Mutating a helical minibinder against bacterial TusC

The target is TusC, a subunit of a bacterial sulfurtransferase complex. The site centers on a helix carrying Arg24, Ser25, Met27, Gly28, Ile29 and Val31. Around it lie Phe32, Leu34 and Phe72, the N-terminal residues, a strand spanning Val115 to Leu117, and a loop from Asp58 to Leu62.

Target sequence: MSETVAVLMRKAPYGSVYTAEGFRSMMGIGVFELDISVVFVDDGVYALAKGQNPAALDMKPLGEGFPMLPDFGVTKFYVHEGSLQERGLTQDDLVMNVEMVDDTGVAHVLRSCGVVLPF

Starting 90-residue binder: SPSFRERFFRALARIAAIVMDLFYEPLKERGGKGLSPEDLREILKHVMYYVYRKIREALERGVFPEDLEDVVDPDELYRMFEELIRRYRR

Backbone model:
């Protein structure tokens, strides 16, 4: 397959199933060699934050999983810089390296993809 | 329909998440001995292409699947996964 897909992560982890569903979805569809771009905005940025320990909530460690995604064909990760700033987070607070983008960058990535899957 | 492509990939992503939860996670936990990470990905690829075909068939009939059982018998899929595991573990 040669489709371009954006996975838009909007919801905070551990208060709903959306983050975990998004993570498992991108692992599963990554086997198809799709051109996948993962975009974190708003509360979705918390999915990548260090120190969000799911053990205190008796949940799976989602943060450990994201750095494994390149092995499943998912290699492009974008984080909305404004969303981090509003939440007092910086690149150093994240579990992996990502491309920081402003409002225009988020819009560009989403417009360049044929399908957007929001979570 | 104008959103056929979006509906297809949303169904695929949703059902992929279920497949990962029901099959990949237990397989990884049960011990990947005899199965490399590449073997696991190849097994998943076979399963996901089967599911992909079933989703496409459903959509061609005008059926919009929301769960795994809308497109496949979960027991059949489980047996397929176990058969693939046996083939790759040798």
């Amino acid at each position: 397959m040669s489709e371009t897909v954006a996975v838009l992560m909007r919801k905070a982890p551990y208060g709903s199933v959306y983050t975990a569903e998004g993570f498992r979805s991108m692992m599963g569809i990554g086997v198809f060699e799709l051109d996948i771009s993962v975009v974190f905005v708003d509360d979705g940025v918390y999915a990548l934050a260090k120190g969000q320990n799911p053990a205190a909530l008796d949940m799976k460690p989602l943060g450990e999983g994201f750095p494994m995604l390149p092995d499943f064909g998912v290699t492009k990760f974008y984080v909305h810089e404004g969303s981090l700033q509003e939440r007092g987070l910086t690149q150093d607070d994240l579990v992996m390296n990502v491309e920081m983008v402003d409002d225009t960058g988020v819009a560009h990535v989403l417009r360049s993809c044929g399908v957007v899957l929001p979570f | 329909s104008p959103s056929f492509r979006e509906r297809f990939f949303r169904a695929l992503a949703r059902i992929a998440a279920i497949v990962m939860d029901l099959f990949y996670e237990p397989l990884k936990e049960r011990g990947g001995k005899g199965l490399s990470p590449e073997d696991l990905r190849e097994i998943l690829k076979h399963v996901m292409y089967y599911v992909y075909r079933k989703i496409r068939e459903a959509l061609e009939r005008g059926v919009f699947p929301e769960d795994l059982e809308d497109v496949v018998d979960p027991d059949e899929l489980y047996r397929m996964f176990e058969e693939l595991i046996r083939r790759y573990r040798r």

All structures and binding outcomes here are computed predictions, not measurements. Each round mutates the baseline, the best design so far, which engages the target through two helices.

Round 1 combines Asp21→Leu in the binder's first helix with Arg41→Asp in its second, where the original residues rest against target Arg24 and Phe72, respectively. The predicted consequence is preserved binding, and the baseline stands. Leu21 still meets Arg24, while Asp41 nearly loses Phe72. New salt bridges from binder Glu25 and Glu29 to target Arg24 and Lys60 may compensate.

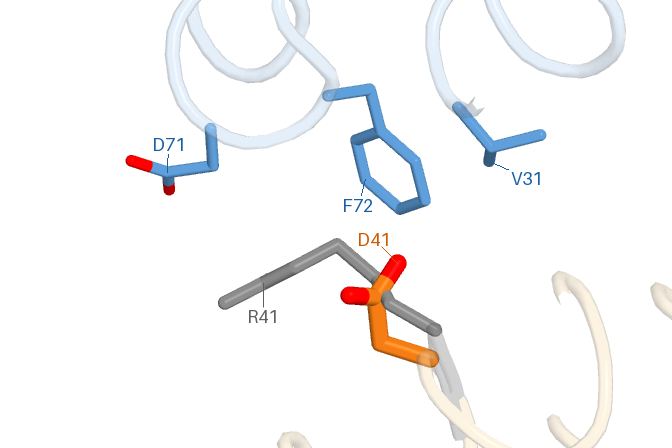
Arg41→Asp near target Val31, Asp71 and Phe72, with the old side chain gray, the new one orange and target residues blue. Here and below, any dashes link polar atoms that lie close in one sampled model; the description keeps to bonds found in a majority of the models.

Round 2 tests Ala16→Gly, removing a first-helix methyl group that sits on target Gly28. Modelled binding worsens, and the mutation is dropped. No reliable pose emerges. Alanine probably fills the shallow space over Gly28 and supports the helix better than flexible glycine.

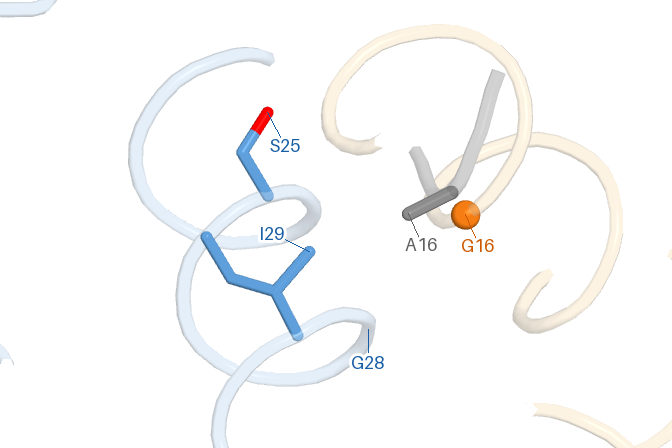
Ala16→Gly beside target Ser25, Gly28 and Ile29.

Round 3 pairs Glu6→Asp with Glu25→Lys, both in the first helix. Glu6 grazes the target's Val115–Leu117 strand, and Glu25 has no stable contact. The variant is predicted to bind far worse and is discarded. Its placement is uncertain, and such sparse original contacts do not explain the loss.

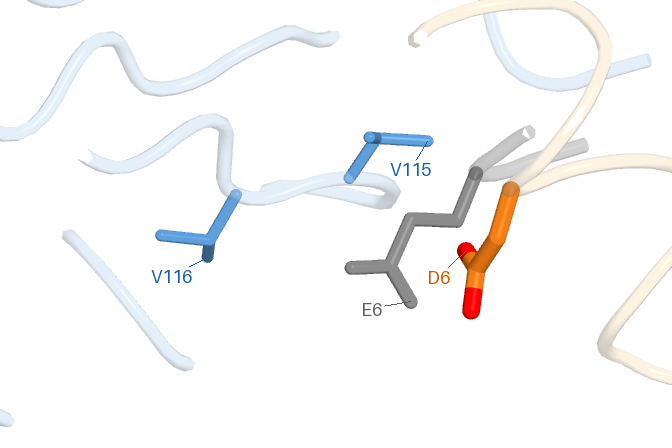
Glu6→Asp beside target Val115 and Val116.

Round 4 introduces Arg10→Met, Leu12→Tyr and Ala16→Met. Binder Arg10 skims target Leu117 and Pro118, Leu12 lies against Ile29 and Phe32, and Ala16 covers Gly28. Computationally, this binder compares very unfavorably with the baseline, which is retained. There is no dependable pose. Larger side chains at 12 and 16 may crowd the target helix, although no mutation is isolated.

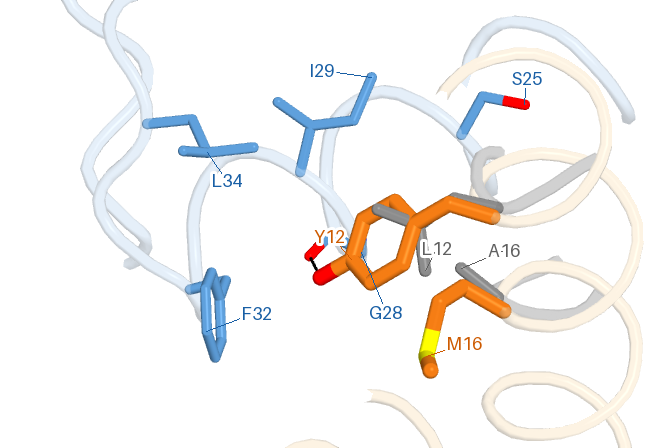
Leu12→Tyr and Ala16→Met near target Gly28, Ile29 and Phe32.

Round 5 combines Arg5→Tyr, Ala13→Met and Glu25→Lys. Binder Arg5 forms a salt bridge with target Glu3 and touches Gly114 and Val115, Ala13 has a backbone hydrogen bond to Ser25, and Glu25 has no regular partner. The expected consequence is weaker binding, so none is kept. The pose is unresolved; losing the charge pair or adding bulk at 13 could each contribute.

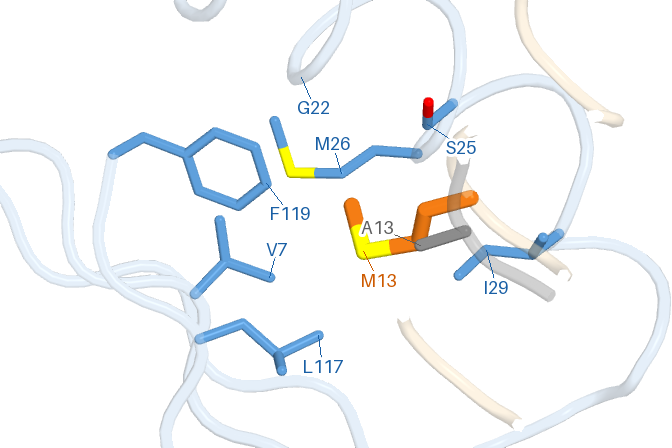
Ala13→Met near target Ser25, Met26, Ile29 and Leu117.

Round 6 tests Ala17→Ser, at a first-helix position resting on target Arg24. The computed verdict is improved binding, and this becomes the baseline. Ser17 only brushes target Glu21, Arg24 and Ser25, but binder Lys45 gains contact with target Val31, and binder Met48 with Gly28. A small hydroxyl plausibly suits these polar neighbors, though the benefit may come from a closer-seated second helix.

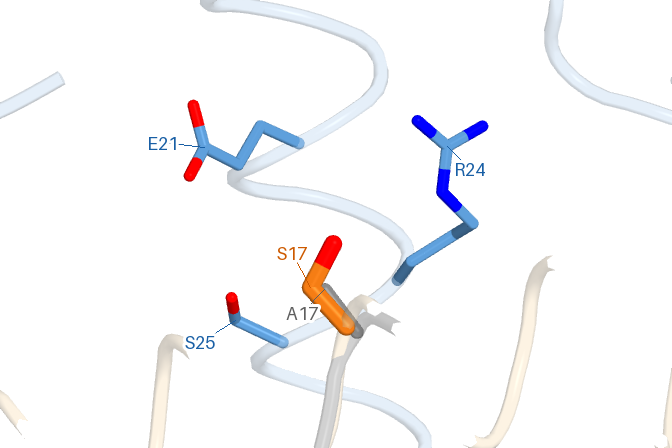
Ala17→Ser beside target Glu21, Arg24 and Ser25.

Round 7 makes Arg14→Lys, where the binder's arginine just reaches target Glu21. The variant probably binds about equally in the model and is not adopted. Lys14 grazes target Ser25, and binder Asp21 gains a salt bridge to target Arg24. Either positive side chain seems acceptable at this marginal position.

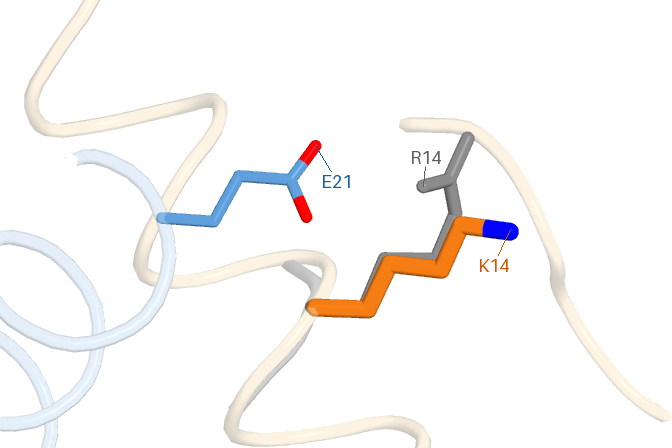
Arg14→Lys near target Glu21.

Round 8 pairs Phe9→Lys with Glu25→Gln. Binder Phe9 nestles among target Met1, Glu3, Val5, Leu34 and Val115, whereas Glu25 lightly touches Phe23 and Pro61. Computed binding falls far below the baseline, and both mutations are dropped. The variant has no convincing pose. Putting a charge in place of a ring in a mostly hydrophobic pocket is the likelier cause.

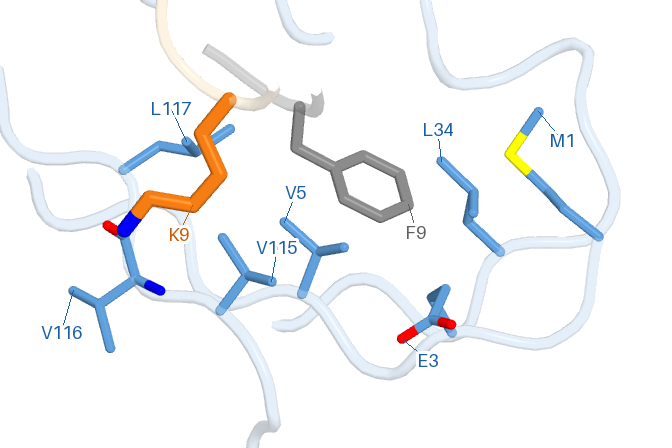
Phe9→Lys, overlaid on the earlier design's pose, among target Met1, Val5, Leu34 and Val115.

Round 9 combines Arg5→Lys and Glu6→Gln. Binder Arg5 contacts target Val115 and pairs with Glu3, while Glu6 hardly reaches Val115. The predicted consequence is stronger binding, and both enter the baseline. Lys5 keeps those contacts, Gln6 hydrogen-bonds to the backbone of target Val116, and binder Asp21 gains a salt bridge to target Arg24. Glutamine's amide can donate a hydrogen bond where a carboxylate cannot, a plausible advantage, though the mutations are not tested separately.

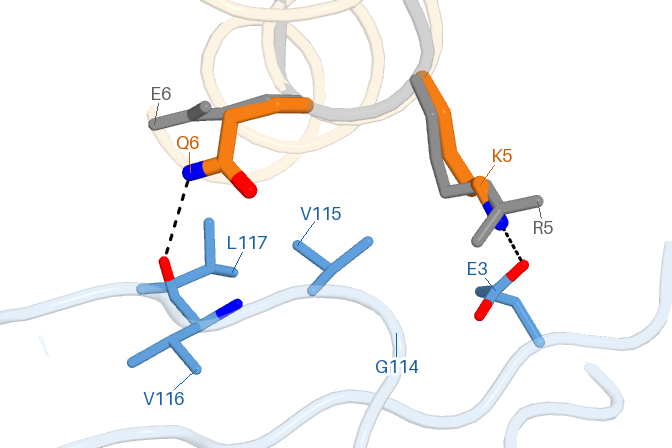
Arg5→Lys and Glu6→Gln beside target Glu3, Val115 and Val116.

Round 10 tests Arg41→Lys. This second-helix arginine lies against target Asp71 and Phe72 and hydrogen-bonds to the Asp71 backbone. Modelled binding holds steady, so Arg41 stays. Lysine retains the hydrogen bond and the Phe72 contact, suggesting that the two long, basic side chains serve equally well.

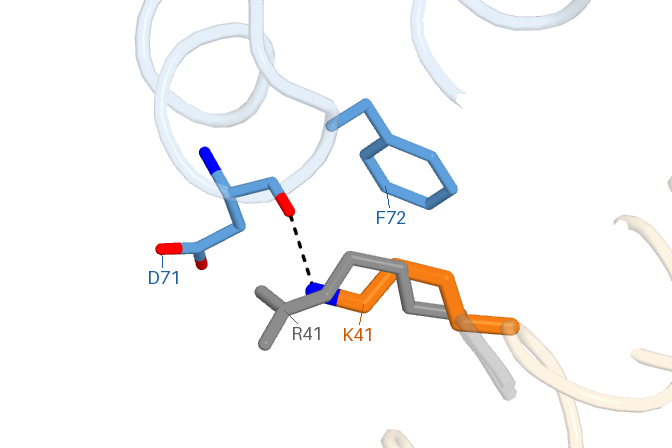
Arg41→Lys beside target Asp71 and Phe72.

Round 11 introduces Arg10→Asn, Ser17→Thr and Leu44→Phe. Binder Arg10 grazes target Leu117, Ser17 now rests on Arg24, and second-helix Leu44 contacts Val31 and Phe72. The variant is expected to bind far worse and is set aside. Asn10 remains peripheral, and Thr17 keeps Arg24 while adding a hydrogen bond to target Ser25. Phe44 trades target Phe72 for Gly28, which binder Met20 no longer touches. The ring may disturb this packing, but the three effects cannot be separated.

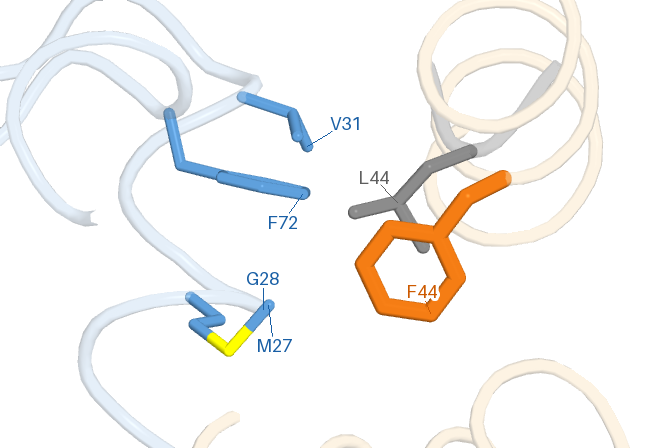
Leu44→Phe among target Met27, Gly28, Val31 and Phe72.

Round 12 makes Glu25→Tyr, at a binder position that skims target Phe23 and Arg24. Computationally, it binds comparably to the baseline, which is unchanged. Tyr25 settles against Arg24 without evident benefit, so a negative charge appears unnecessary here.

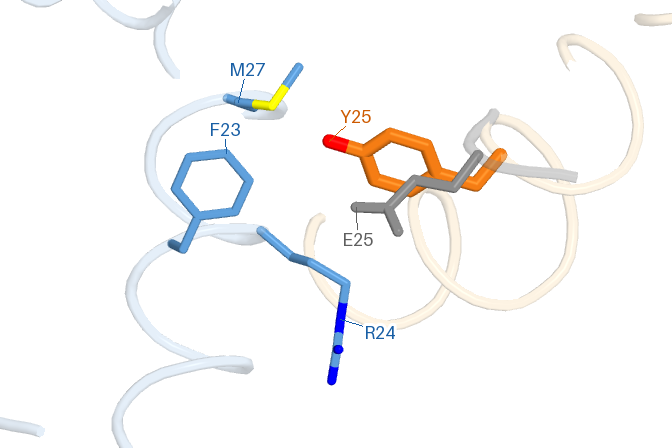
Glu25→Tyr near target Phe23, Arg24 and Met27.

Round 13 pairs Met20→Val with Asp21→Leu. Binder Met20 contacts target Arg24, Met27 and Gly28, and Asp21 forms a salt bridge with Arg24. The predicted consequence is stronger binding, making this the baseline. Val20 keeps Arg24 and Met27 but leaves Gly28, and Leu21 lies against Arg24 without the charge pair. Compact nonpolar groups may fit well along the arginine's hydrocarbon stem. Leu21 also appeared in the neutral first round, so Val20 may matter more, but neither is isolated.

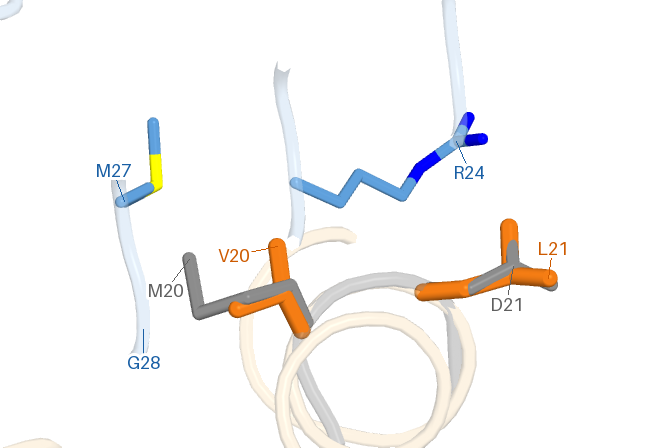
Met20→Val and Asp21→Leu beside target Arg24, Met27 and Gly28.

Round 14 combines Gln6→Met, Leu44→Asp and Tyr52→Leu. Binder Gln6 hydrogen-bonds to the target's Val116 backbone, Leu44 meets Val31 and Phe72, and second-helix Tyr52 meets Met1 and Phe32. The computed verdict is much worse binding, and all three are dropped. No trustworthy pose results. Losing the amide, placing a carboxylate against hydrophobic residues and removing an aromatic ring could all be costly.

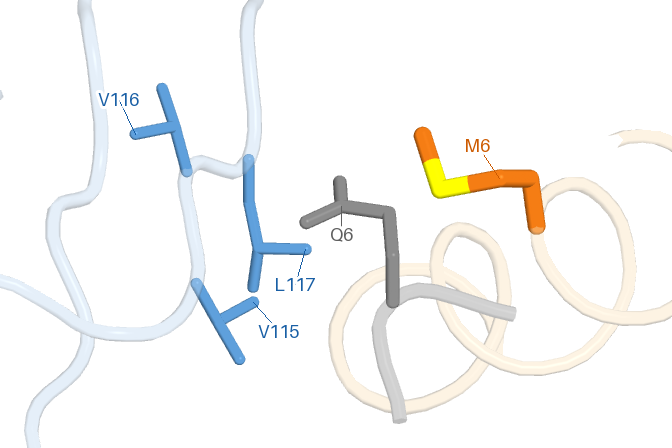
Gln6→Met, overlaid on the earlier design's pose, beside target Val115, Val116 and Leu117.

Round 15 pairs Leu12→Phe with Arg41→Lys. Binder Leu12 touches target Met1, Ile29 and Phe32, and Arg41 touches Asp71 and Phe72. The variant probably binds worse, according to the model, and is not kept. Phe12 loses Met1, while Lys41 contacts Val31 and Phe72 and hydrogen-bonds to the Asp71 backbone. Because Lys41 alone was neutral earlier, the rigid ring at 12 is the likelier liability.

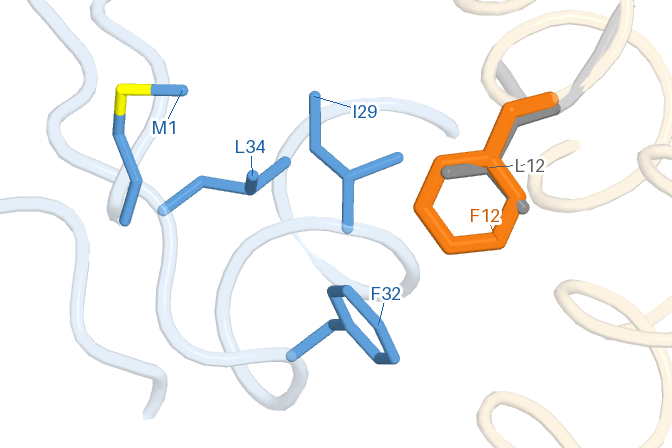
Leu12→Phe among target Met1, Ile29, Phe32 and Leu34.

Round 16 introduces Ala16→Arg, Leu44→Phe and Tyr52→Phe. Binder Ala16 sits on target Gly28, Leu44 on Val31 and Phe72, and Tyr52 on Met1 and Phe32. Computationally, this binder compares very poorly with the baseline and is discarded. Its pose is undetermined. Arginine is probably too large for the space over Gly28, though Phe44 also featured in an earlier steep decline.

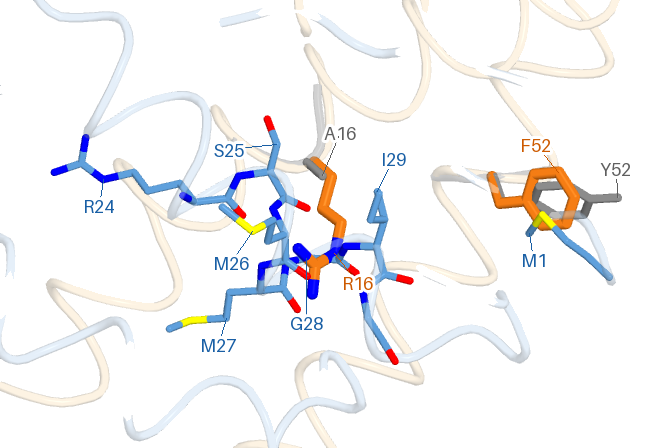
Ala16→Arg and Tyr52→Phe, overlaid on the earlier design's pose, near target Met1, Gly28 and Ile29.

Round 17 combines Pro26→Val and Lys28→Met in the first helix with Glu60→Gly in the second. Binder Lys28 grazes target Met68, and the other two have no lasting contact. The predicted consequence is stronger binding, and all three are kept. Met28 only brushes target Lys60, while Val26 and Gly60 still lack partners. Elsewhere, binder Ser17 gains a backbone hydrogen bond to target Arg24, binder Phe23 reaches target Leu62, and binder Tyr24 moves from target Met27 and Phe72 to Met59. The effect appears indirect, perhaps because replacing proline lets the helix reshape near the target loop.

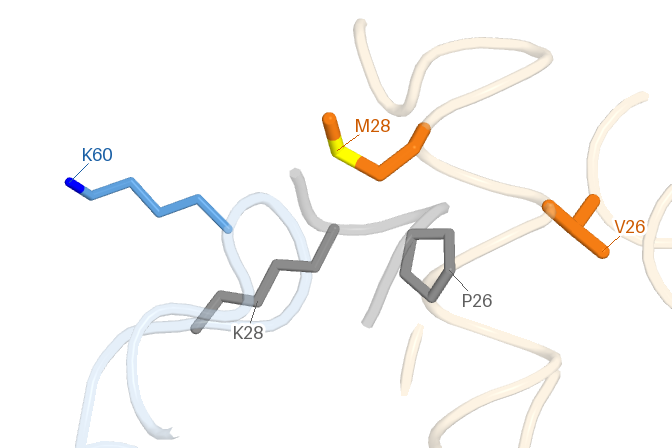
Lys28→Met and Pro26→Val near target Lys60, with the old binder overlaid on the new pose.

This design is the overall best, with a confidently modelled interface and far better predicted binding than the start. It carries Arg5→Lys, Glu6→Gln, Ala17→Ser, Met20→Val, Asp21→Leu, Pro26→Val, Lys28→Met and Glu60→Gly.

Final sequence: SPSFKQRFFRALARIASIVVLLFYEVLMERGGKGLSPEDLREILKHVMYYVYRKIREALGRGVFPEDLEDVVDPDELYRMFEELIRRYRR

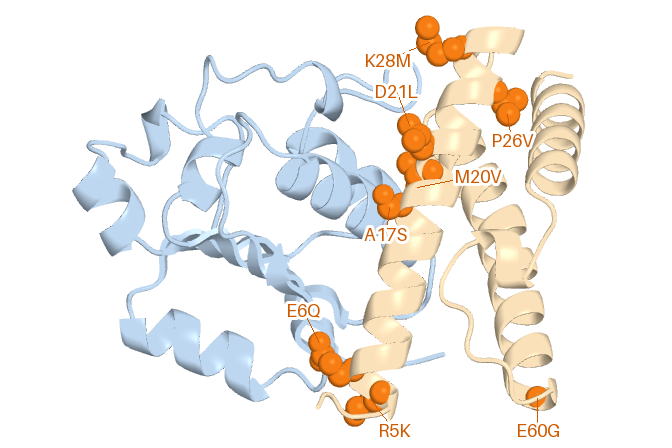
The final complex, with the target pale blue, the binder pale orange and side chains that differ from the start as orange spheres.

The predictions favor a largely hydrophobic interface with a few well-placed polar groups. On the binder's first helix, they favor a positive charge at 5 for target Glu3, an amide at 6 for the Val116 backbone, phenylalanine at 9 for the pocket around Val5 and Leu34, and leucine at 12 against Ile29 and Phe32. Along the target helix, they favor alanine at binder positions 13 and 16, serine at 17, and aliphatic residues at 20 and 21 against Arg24. Binder Phe23, Tyr24, Leu27 and Leu40 extend the contact to the target's Met59–Leu62 loop. On the second helix, Leu44, Met48, Tyr49 and Tyr52 together cover target Val31, Phe32 and Phe72, and position 41 accepts arginine or lysine.

The predictions disfavor glycine at binder position 16 and, on evidence from combined mutations only, bulk at 13 or 16, aromatic rings at 12 or 44, loss of the positive charge at 5, and charged side chains at 9 or 44.